Nanobody against a Bacillales monooxygenase: what the interface asks of each side chain

The awkward thing about this site is that it is greasy and charged at once. Aromatic rings and small aliphatic side chains form a patch worth burying, but lysines sit all around it and a few acids are mixed in. A binder has to cover the hydrophobic surface without stranding charges or leaving polar groups unpaired. The target is an antibiotic biosynthesis monooxygenase from Bacillales (the sequence may be a single domain of it), and the binder is a 112-residue nanobody.

Target sequence: MHIIHAHIHVKEEKRDAFLEEVKPLITGSQAEEGNITYRLYEDTEAPNQFVMLEEWVDQKAIDIHNETEHFKNFGKKAKDYFKQAPEVKVFAVTEQ
Starting nanobody: EVQLVESGGGLVQAGGSLRLSCVASGISLSKHLLAWYRQPPGNERDWVATIYFTWEIYADSVKGRFTVSRDNAKNTLYLQMNSLEPEDTATYYCWDNRHKIWGQGTLVTVSS

Co-folded model of the target and the binder:
């Protein structure tokens, strides 16, 4: 199993657009065969700082995800939304 | 040993263009989140651009003027800088998010 934390800092004026445009990304990602979890969380102490918590069965599932239209389409729309560089952490784990 | 080496910096007149390169050794850059940052004299490092798979993301100050790209066969990250302004004067660094490593930097000076 692979866990991804994608840290996203959204511009205040782009918050509403981001939250609307991210919905197709979330829905599409949750429908992928290799997806276990795909959910967006916001830092309660830092508005507009989000993490996408992702759980995938393996690296191949992640590679497929990164080639999907819902991933590519969000990227095209999101190039105006970010206040700073996004960060991605990937962990390979074993669950009992 | 994992290293990132930037090149292509120099002195350029305002309105001019430069292309920066960042060559990786000891790792493959494919599938990594890669970024350019810059540090103006006497200031902190500022984000410039990020590339992650098909995503190309830019800071507002450089959008429309700068283009980030990569060549996986050459294991190289690029920054094409057009319409340079004196405010673009900085040391430019590449960043690999996976390994948390910086390059040594390449100085860009834009004269008016």
């Amino acid at each position: 199993m692979h866990i991804i934390h994608a840290h996203i800092h959204v511009k205040e004026e782009k918050r509403d657009a981001f939250l609307e445009e991210v919905k197709p990304l979330i829905t599409g990602s949750q429908a992928e065969e290799g997806n276990i979890t795909y959910r967006l969380y916001e830092d309660t102490e830092a508005p507009n700082q989000f993490v996408m918590l992702e759980e995938w069965v393996d690296q191949k599932a992640i590679d497929i995800h990164n080639e999907t239209e819902h991933f590519k389409n969000f990227g095209k729309k999101a190039k105006d939304y970010f206040k700073q560089a996004p960060e991605v952490k990937v962990f390979a784990v074993t669950e009992q | 040993e994992v290293q990132l080496v930037e090149s292509g910096g120099g002195l350029v007149q305002a309105g001019g263009s430069l292309r920066l390169s960042c060559v990786a050794s000891g790792i493959s850059l494919s599938k990594h989140l890669l970024a350019w940052y810059r540090q103006p004299p006497g200031n902190e490092r500022d984000w410039v651009a990020t590339i992650y798979f098909t995503w190309e993301i830019y800071a507002d100050s450089v959008k429309g003027r700068f283009t980030v790209s990569r060549d996986n066969a050459k294991n190289t990250l690029y920054l094409q800088m057009n319409s340079l302004e004196p405010e673009d004067t900085a040391t430019y660094y590449c960043w690999d998010n996976r390994h948390k490593i910086w390059g040594q930097g390449t100085l860009v000076t834009v004269s008016s």

Numbering simply runs along each chain, so the nanobody numbers don't follow a standard antibody scheme. Everything here, structures and outcomes alike, was computed; nothing was measured in an assay.

On the target, F71, F74, G75, A78, F82, P86 and V88 make up the greasy part. K11, K72, K79 and K83 bring positive charge, while E13, D80 and E87 bring negative. In the starting model, the binder's CDR2 did most of the covering. W55 lay against F71, F74, G75 and F82 and hydrogen-bonded to the backbone of F71, Y52 touched F71 and V88, and I57 sat on F82 and P86. Around that, K31, D60 and K63 formed salt bridges with the target's D63, K11 and D80, and N97 in CDR3 hydrogen-bonded to the backbone of V88. Mutations were tried in small sets on the incumbent, which was replaced only when a mutant was predicted to be better.

The first mutant carried T50->I and I57->P, both in CDR2. Model output for the pair: strongly impaired binding to the target. I50 kept the contact with P86 and added A85, but P57 lost F82 and P86 and merely grazed A78 and K79. W55 also lost its hydrogen bond to the F71 backbone. A likely reason is that proline is smaller than isoleucine and rigid, so it filled the greasy pocket poorly, though T50->I can't be cleared. The incumbent stayed.

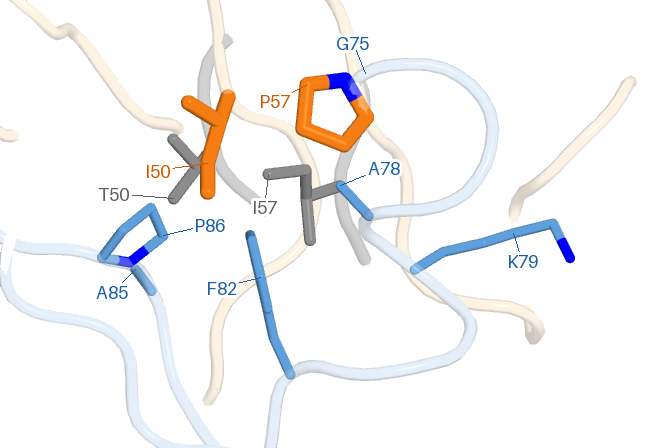
Close-up of T50->I and I57->P near target residues A78, F82, A85 and P86, with the old side chains gray, the new ones orange and the target's residues blue. These views use one predicted model apiece and draw its polar contacts as dashes; the text follows the consensus of the predictions, so the two can differ.

Next came T54->S with W55->M, again in CDR2. Computed against the incumbent, this mutant was about flat for binding. S54 only brushed F71 and K72, where T54 had rested on K72. M55 still covered F71, F74 and G75, but it gave up F82 and the hydrogen bond to the F71 backbone. Methionine is flexible and hydrophobic, which may be why the swap cost so little here. The incumbent was unchanged.

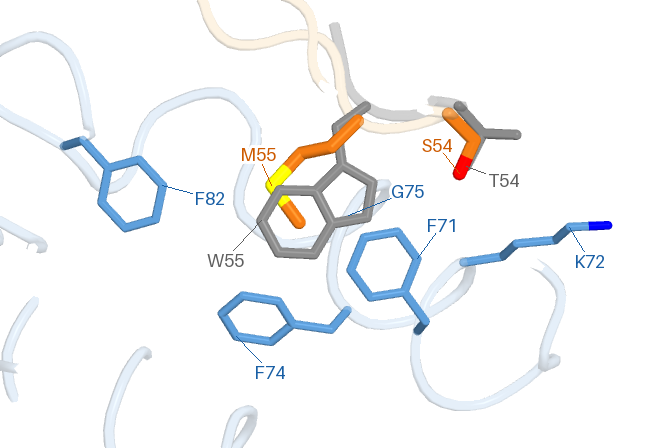
Close-up of T54->S and W55->M near target residues F71, K72, F74, G75 and F82.

The following mutant combined K31->Y in CDR1, T54->Q in CDR2 and N97->R in CDR3. Note on the trio: it was predicted to weaken affinity for the target severely. The model settled on no pose it could trust, so the new contacts can't be read. What was at stake was K31's salt bridge with D63, T54's contact with K72 and N97's hydrogen bond to the V88 backbone. One plausible problem is that R97 put a bulky positive charge on a face already rich in lysine, but three mutations moved together. The incumbent stayed.

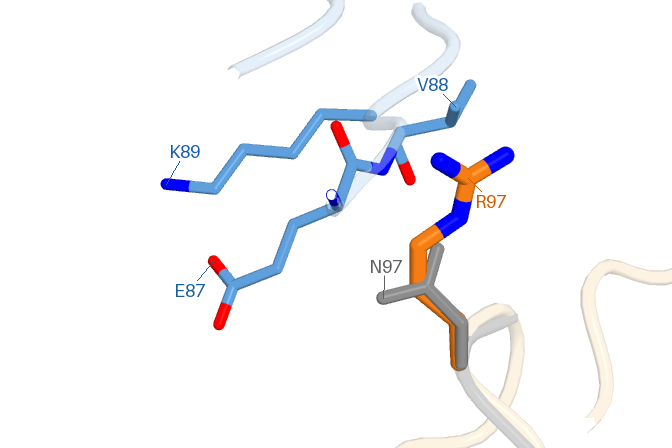
Close-up of N97->R, laid onto the earlier design's pose, near target residues E87, V88 and K89.

T54->S was then paired with N97->D. Predicted outcome: a gain of affinity, so this mutant became the new incumbent. D97 kept the hydrogen bond to the V88 backbone and also touched E87, while W47 in the framework picked up K83. S54 again only skimmed F71 and K72. An acid beside E87 looks unfavorable on paper; perhaps the negative charge suited the lysine-rich surroundings overall. T54->S had also been present in the flat W55->M mutant, so the gain can't be pinned on N97->D with certainty.

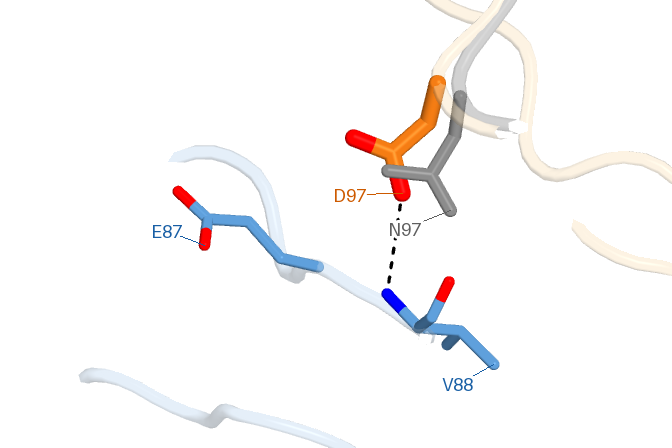
Close-up of N97->D near target residues E87 and V88.

On that background, F53->N and E56->Q were tried together in CDR2. Bottom line: poorer predicted binding. N53 still reached N66 and F71, as F53 had, and Q56 grazed K79 just as E56 had. K63 lost its packing on D80, while K31 gained some on D63. Asparagine offers less hydrophobic surface to F71 than phenylalanine does, which may account for part of the drop, but the contact list alone doesn't settle it. The incumbent was kept.

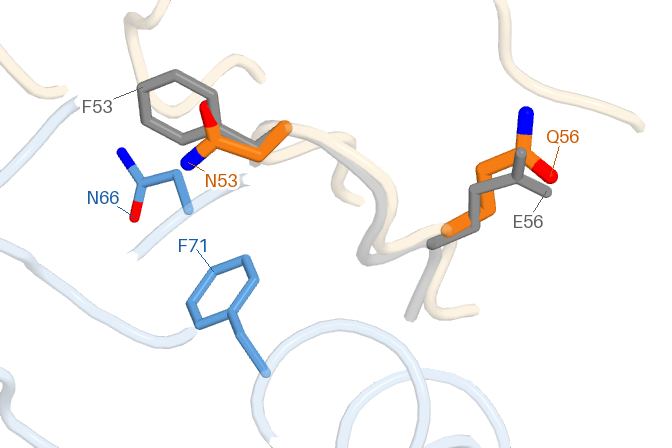
Close-up of F53->N and E56->Q near target residues N66 and F71.

Another mutant brought F53->H and I57->L in CDR2 together with H99->N in CDR3. The modelled outcome for engagement of the target was an improvement, and this became the incumbent. H53 kept N66 and F71 in reach and added a hydrogen bond to N66. L57 held F82 and P86 and also reached K79. Residue 99 had no steady target contact before or after. A ring that is also polar fits a spot between an asparagine and a phenylalanine, which is a reasonable inference, but the three mutations weren't separated.

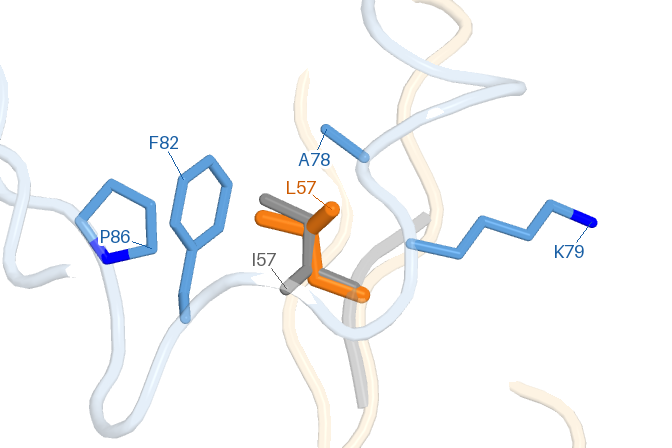
Close-up of I57->L near target residues A78, K79, F82 and P86.

S28->T in CDR1 was then tested with E56->L and Y58->G in CDR2. Model output for this set: binding to the target essentially unaltered. Residue 28 touched nothing steadily in either version, and L56 grazed K79 much as E56 had. Y58 had shared a backbone-to-backbone hydrogen bond with K79, and G58 only brushed that lysine. T50's contact with P86 and K63's packing on D80 also disappeared. The contacts lost would suggest a penalty, and they don't explain why none was predicted. The incumbent stayed.

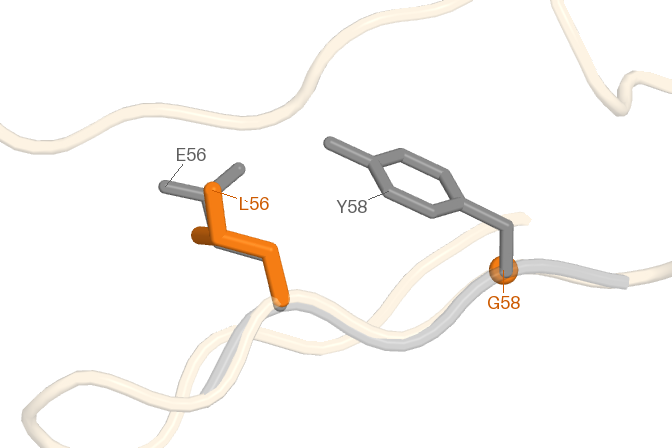
Close-up of E56->L and Y58->G, with no target residue close enough to be drawn.

T50->V came next, alongside W55->M. Computed against the incumbent, the pair was strongly negative for binding. V50 rested on A85 and P86, one neighbor more than T50 had. M55 kept F71, F74 and G75 but lost the hydrogen bond to the F71 backbone, although W47 gained one to the backbone of K83. W55->M had been roughly neutral with T54->S, so suspicion falls on T50->V or on the changed background. T50->I had also sat in a badly weakened mutant, so added grease here may not pay even when it makes contact. The incumbent was unchanged.

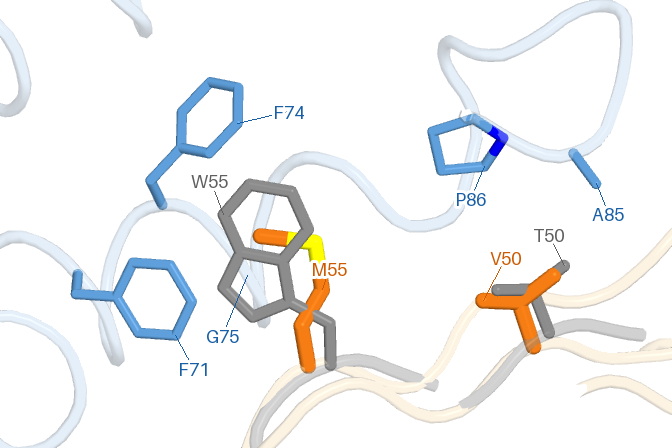
Close-up of T50->V and W55->M near target residues F71, F74, G75, A85 and P86.

The next set was K31->N and L33->V in CDR1 with S54->W in CDR2. Note on this mutant: it was predicted to weaken affinity for the target by a wide margin. No reliable pose emerged. Before the change, K31 bridged to D63, L33 lay on P86, and S54 only skimmed F71 and K72. A large indole where a small serine had fitted could plausibly clash, but the model gives no trustworthy view of it, and the mutations weren't isolated. The incumbent held.

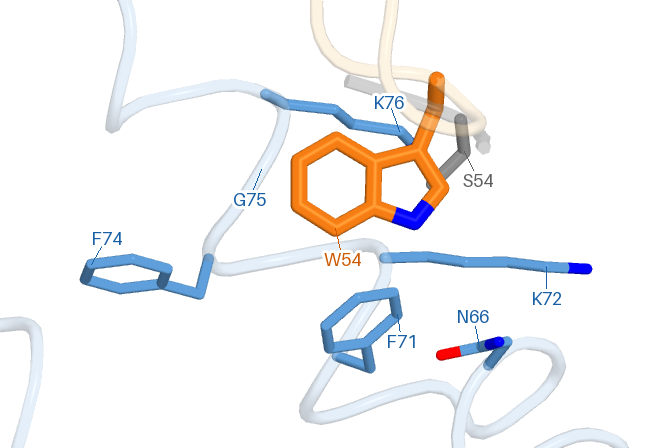
Close-up of S54->W near target residues N66, F71, K72, F74, G75 and K76.

E56->L and Y58->G returned, this time with K31->G in CDR1. Predicted outcome: a gain of affinity, making this the new incumbent. G31 gave up the salt bridge to D63, the backbone hydrogen bond between Y58 and K79 was lost again, and T50 let go of P86. In return, W55 now covered F82 as well. That extra aromatic burial may have helped. The same CDR2 pair had been flat with S28->T, so the difference lies in K31->G or in the absence of S28->T. A solvent-exposed salt bridge often earns little, which would fit.

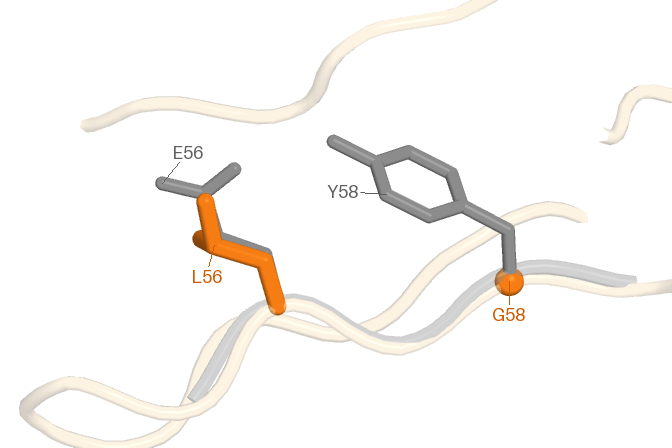
Close-up of E56->L and Y58->G, with no target residue close enough to be drawn.

Y52->F and S54->G followed, both in CDR2. Bottom line: poorer predicted binding. F52 still packed against F71 but lost V88, and G54 lost even the light touch S54 had on F71 and K72. Y52->F removes just a hydroxyl, so that polar group may matter at this position, but S54->G shares the blame. The incumbent stayed.

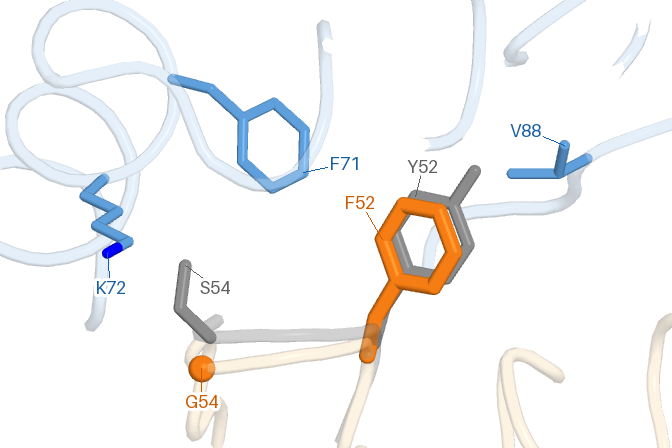
Close-up of Y52->F and S54->G near target residues F71, K72 and V88.

A triple mutant then joined L33->R in CDR1 to Y52->T and L57->F in CDR2. The modelled outcome for engagement of the target was a heavy loss. No dependable pose came out. The incumbent had L33 on P86, Y52 on F71 and V88, and L57 on K79, F82 and P86, so all three changes struck working contacts. R33 would bring positive charge to a greasy contact and T52 would remove an aromatic ring, and either could hurt. The incumbent was kept.

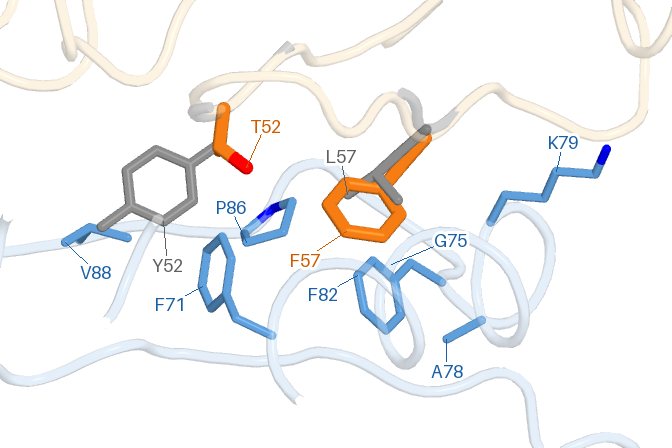
Close-up of Y52->T and L57->F, laid onto the earlier design's pose, near target residues F71, F82, P86 and V88.

L33->V in CDR1 was paired with H53->Y in CDR2. Model output for the pair: practically unaltered binding to the target. V33 moved its contact from P86 to V88, and Y53 kept both the hydrogen bond to N66 and the packing on N66 and F71. T50 touched P86 again, and D97 touched E87. The swaps preserved character, aliphatic for aliphatic and polar ring for polar ring, which probably explains the small effect. The incumbent stayed.

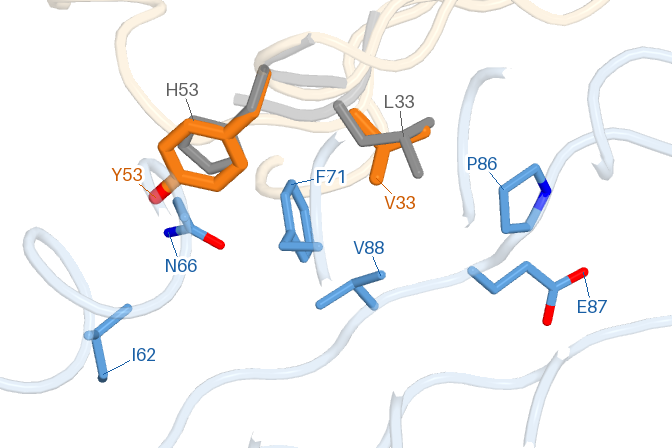
Close-up of L33->V and H53->Y near target residues N66, F71, P86 and V88.

H53->Y appeared again, now with Y52->Q. Computed against the incumbent, this mutant was strongly negative for binding, and no pose could be trusted. Since H53->Y had just been tolerated with L33->V, Y52->Q is the likelier culprit. Glutamine has no ring to lay against F71 and V88, where Y52 had been. The incumbent was unchanged.

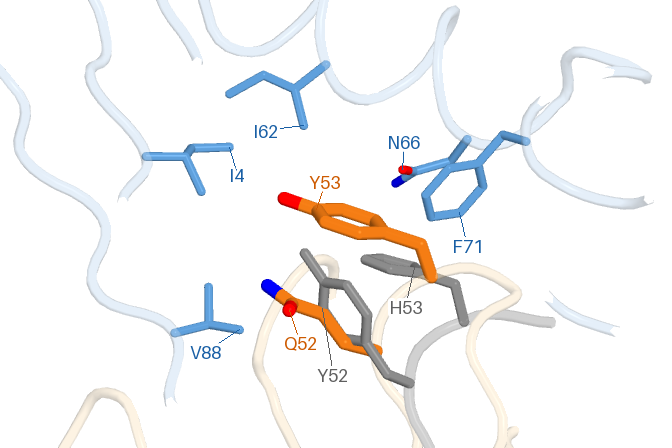
Close-up of Y52->Q and H53->Y near target residues N66, F71 and V88.

Y52->F was then combined with W55->Y. Note on this pair: it was predicted to weaken affinity for the target drastically. Again there was no pose to rely on. W55 had been covering F71, F74, G75 and F82 while hydrogen-bonding to the F71 backbone. Tyrosine is aromatic but smaller than tryptophan, so it may have covered that patch less well, with the lost Y52 hydroxyl a possible second cost. The incumbent stayed.

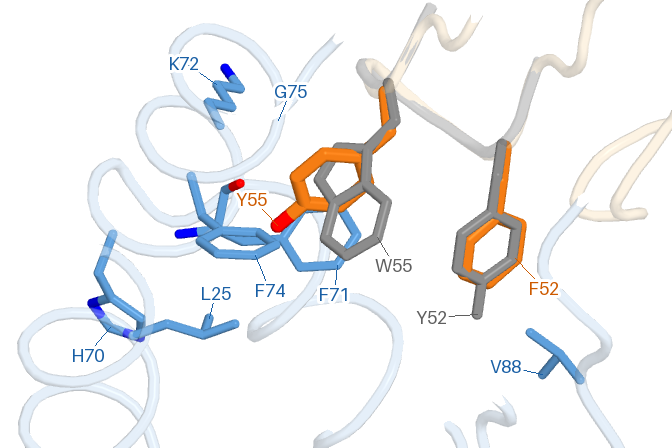
Close-up of Y52->F and W55->Y, laid onto the earlier design's pose, near target residues F71, F74, G75 and V88.

L57->P in CDR2 came with D97->L and R98->T in CDR3. Predicted outcome: a large loss of affinity, with no confident placement to inspect. L57 had packed on K79, F82 and P86, D97 had hydrogen-bonded to the V88 backbone, and R98 had barely met V90. Leucine can't make a side-chain hydrogen bond, so L97 would forfeit that one, and proline at 57 had already featured in a poor mutant. The shares can't be divided. The incumbent held.

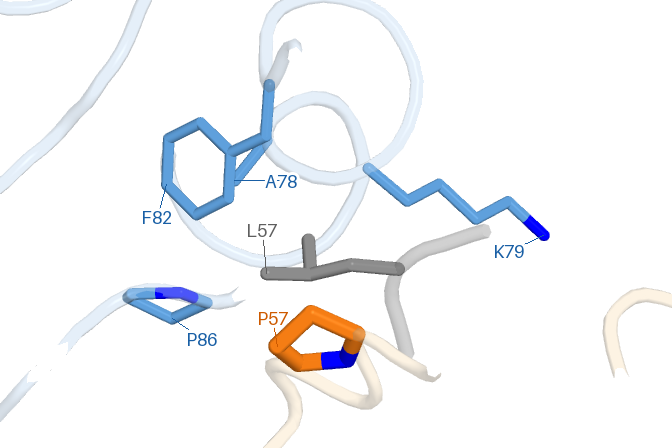
Close-up of L57->P near target residues A78, K79, F82 and P86.

H53->S was tried with G58->W. Bottom line: much poorer predicted binding. S53 kept F71 but lost N66 altogether, including the hydrogen bond. W58 packed on K79, and L57 added A78, yet those gains didn't compensate. Serine is small and has no ring, which probably left the N66 and F71 corner underfilled, though the bulky W58 may have done harm too. The incumbent stayed.

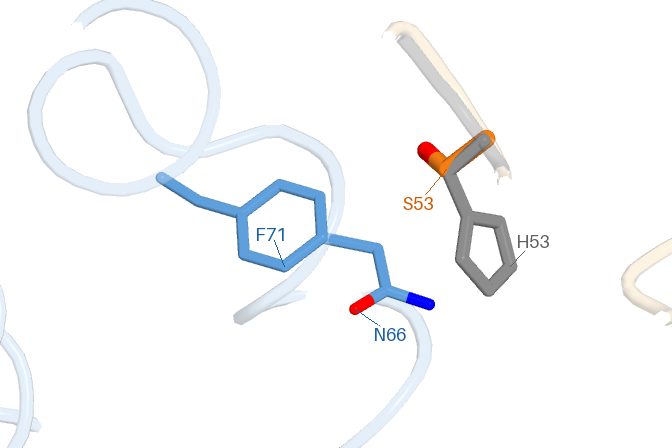
Close-up of H53->S near target residues N66 and F71.

The best design overall was therefore the incumbent set by K31->G, E56->L and Y58->G. Relative to the start it also carried F53->H, T54->S, I57->L, N97->D and H99->N, and it was predicted to bind far better than the starting nanobody, with a confident modelled interface.

Final nanobody: EVQLVESGGGLVQAGGSLRLSCVASGISLSGHLLAWYRQPPGNERDWVATIYHSWLLGADSVKGRFTVSRDNAKNTLYLQMNSLEPEDTATYYCWDDRNKIWGQGTLVTVSS

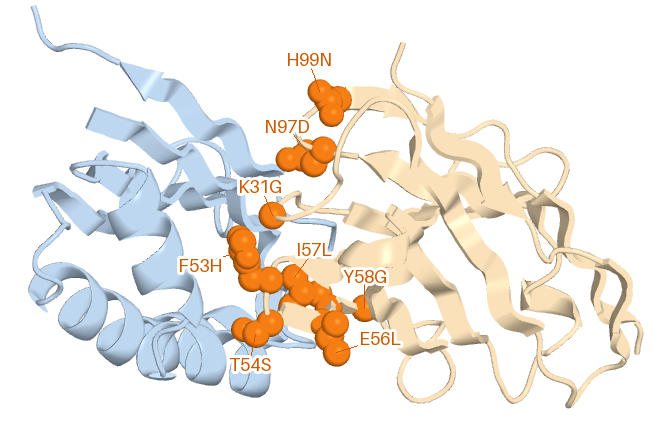
The whole final complex, target pale blue and binder pale orange, with the side chains that differ from the start as orange spheres.

As for what this target wants, the predictions favor a CDR2 that is mostly aromatic and aliphatic, with polar groups only where they find a partner. Position 52 should stay tyrosine, against F71 and V88: every mutant that changed it, to F, T or Q, was predicted worse, though always in company. Position 55 is best left as tryptophan, covering F71, F74, G75 and F82 and bonding to the F71 backbone. Methionine was tolerated once and not a second time. Position 53 suits a ring that can also hydrogen-bond to N66, so histidine or tyrosine, while asparagine and serine sat in weaker mutants. Position 57 wants a flexible aliphatic side chain such as leucine over K79, F82 and P86, and proline is best avoided.

At position 97 the predictions favor aspartate, bonded to the V88 backbone; arginine and leucine both appeared in badly weakened sets. Position 33 accepts leucine or valine. Position 54 seems to want something small like serine, and position 50 is safer as threonine than as valine or isoleucine. Losing the K31 salt bridge was affordable, as was losing the charge at E56, so a charge pair at the rim shouldn't be assumed to matter. W47, D60 and K63 were never mutated, so their contacts with F82 through A85, K11 and D80 are reasonable to keep but untested, and D60 also sits near the like-charged E13.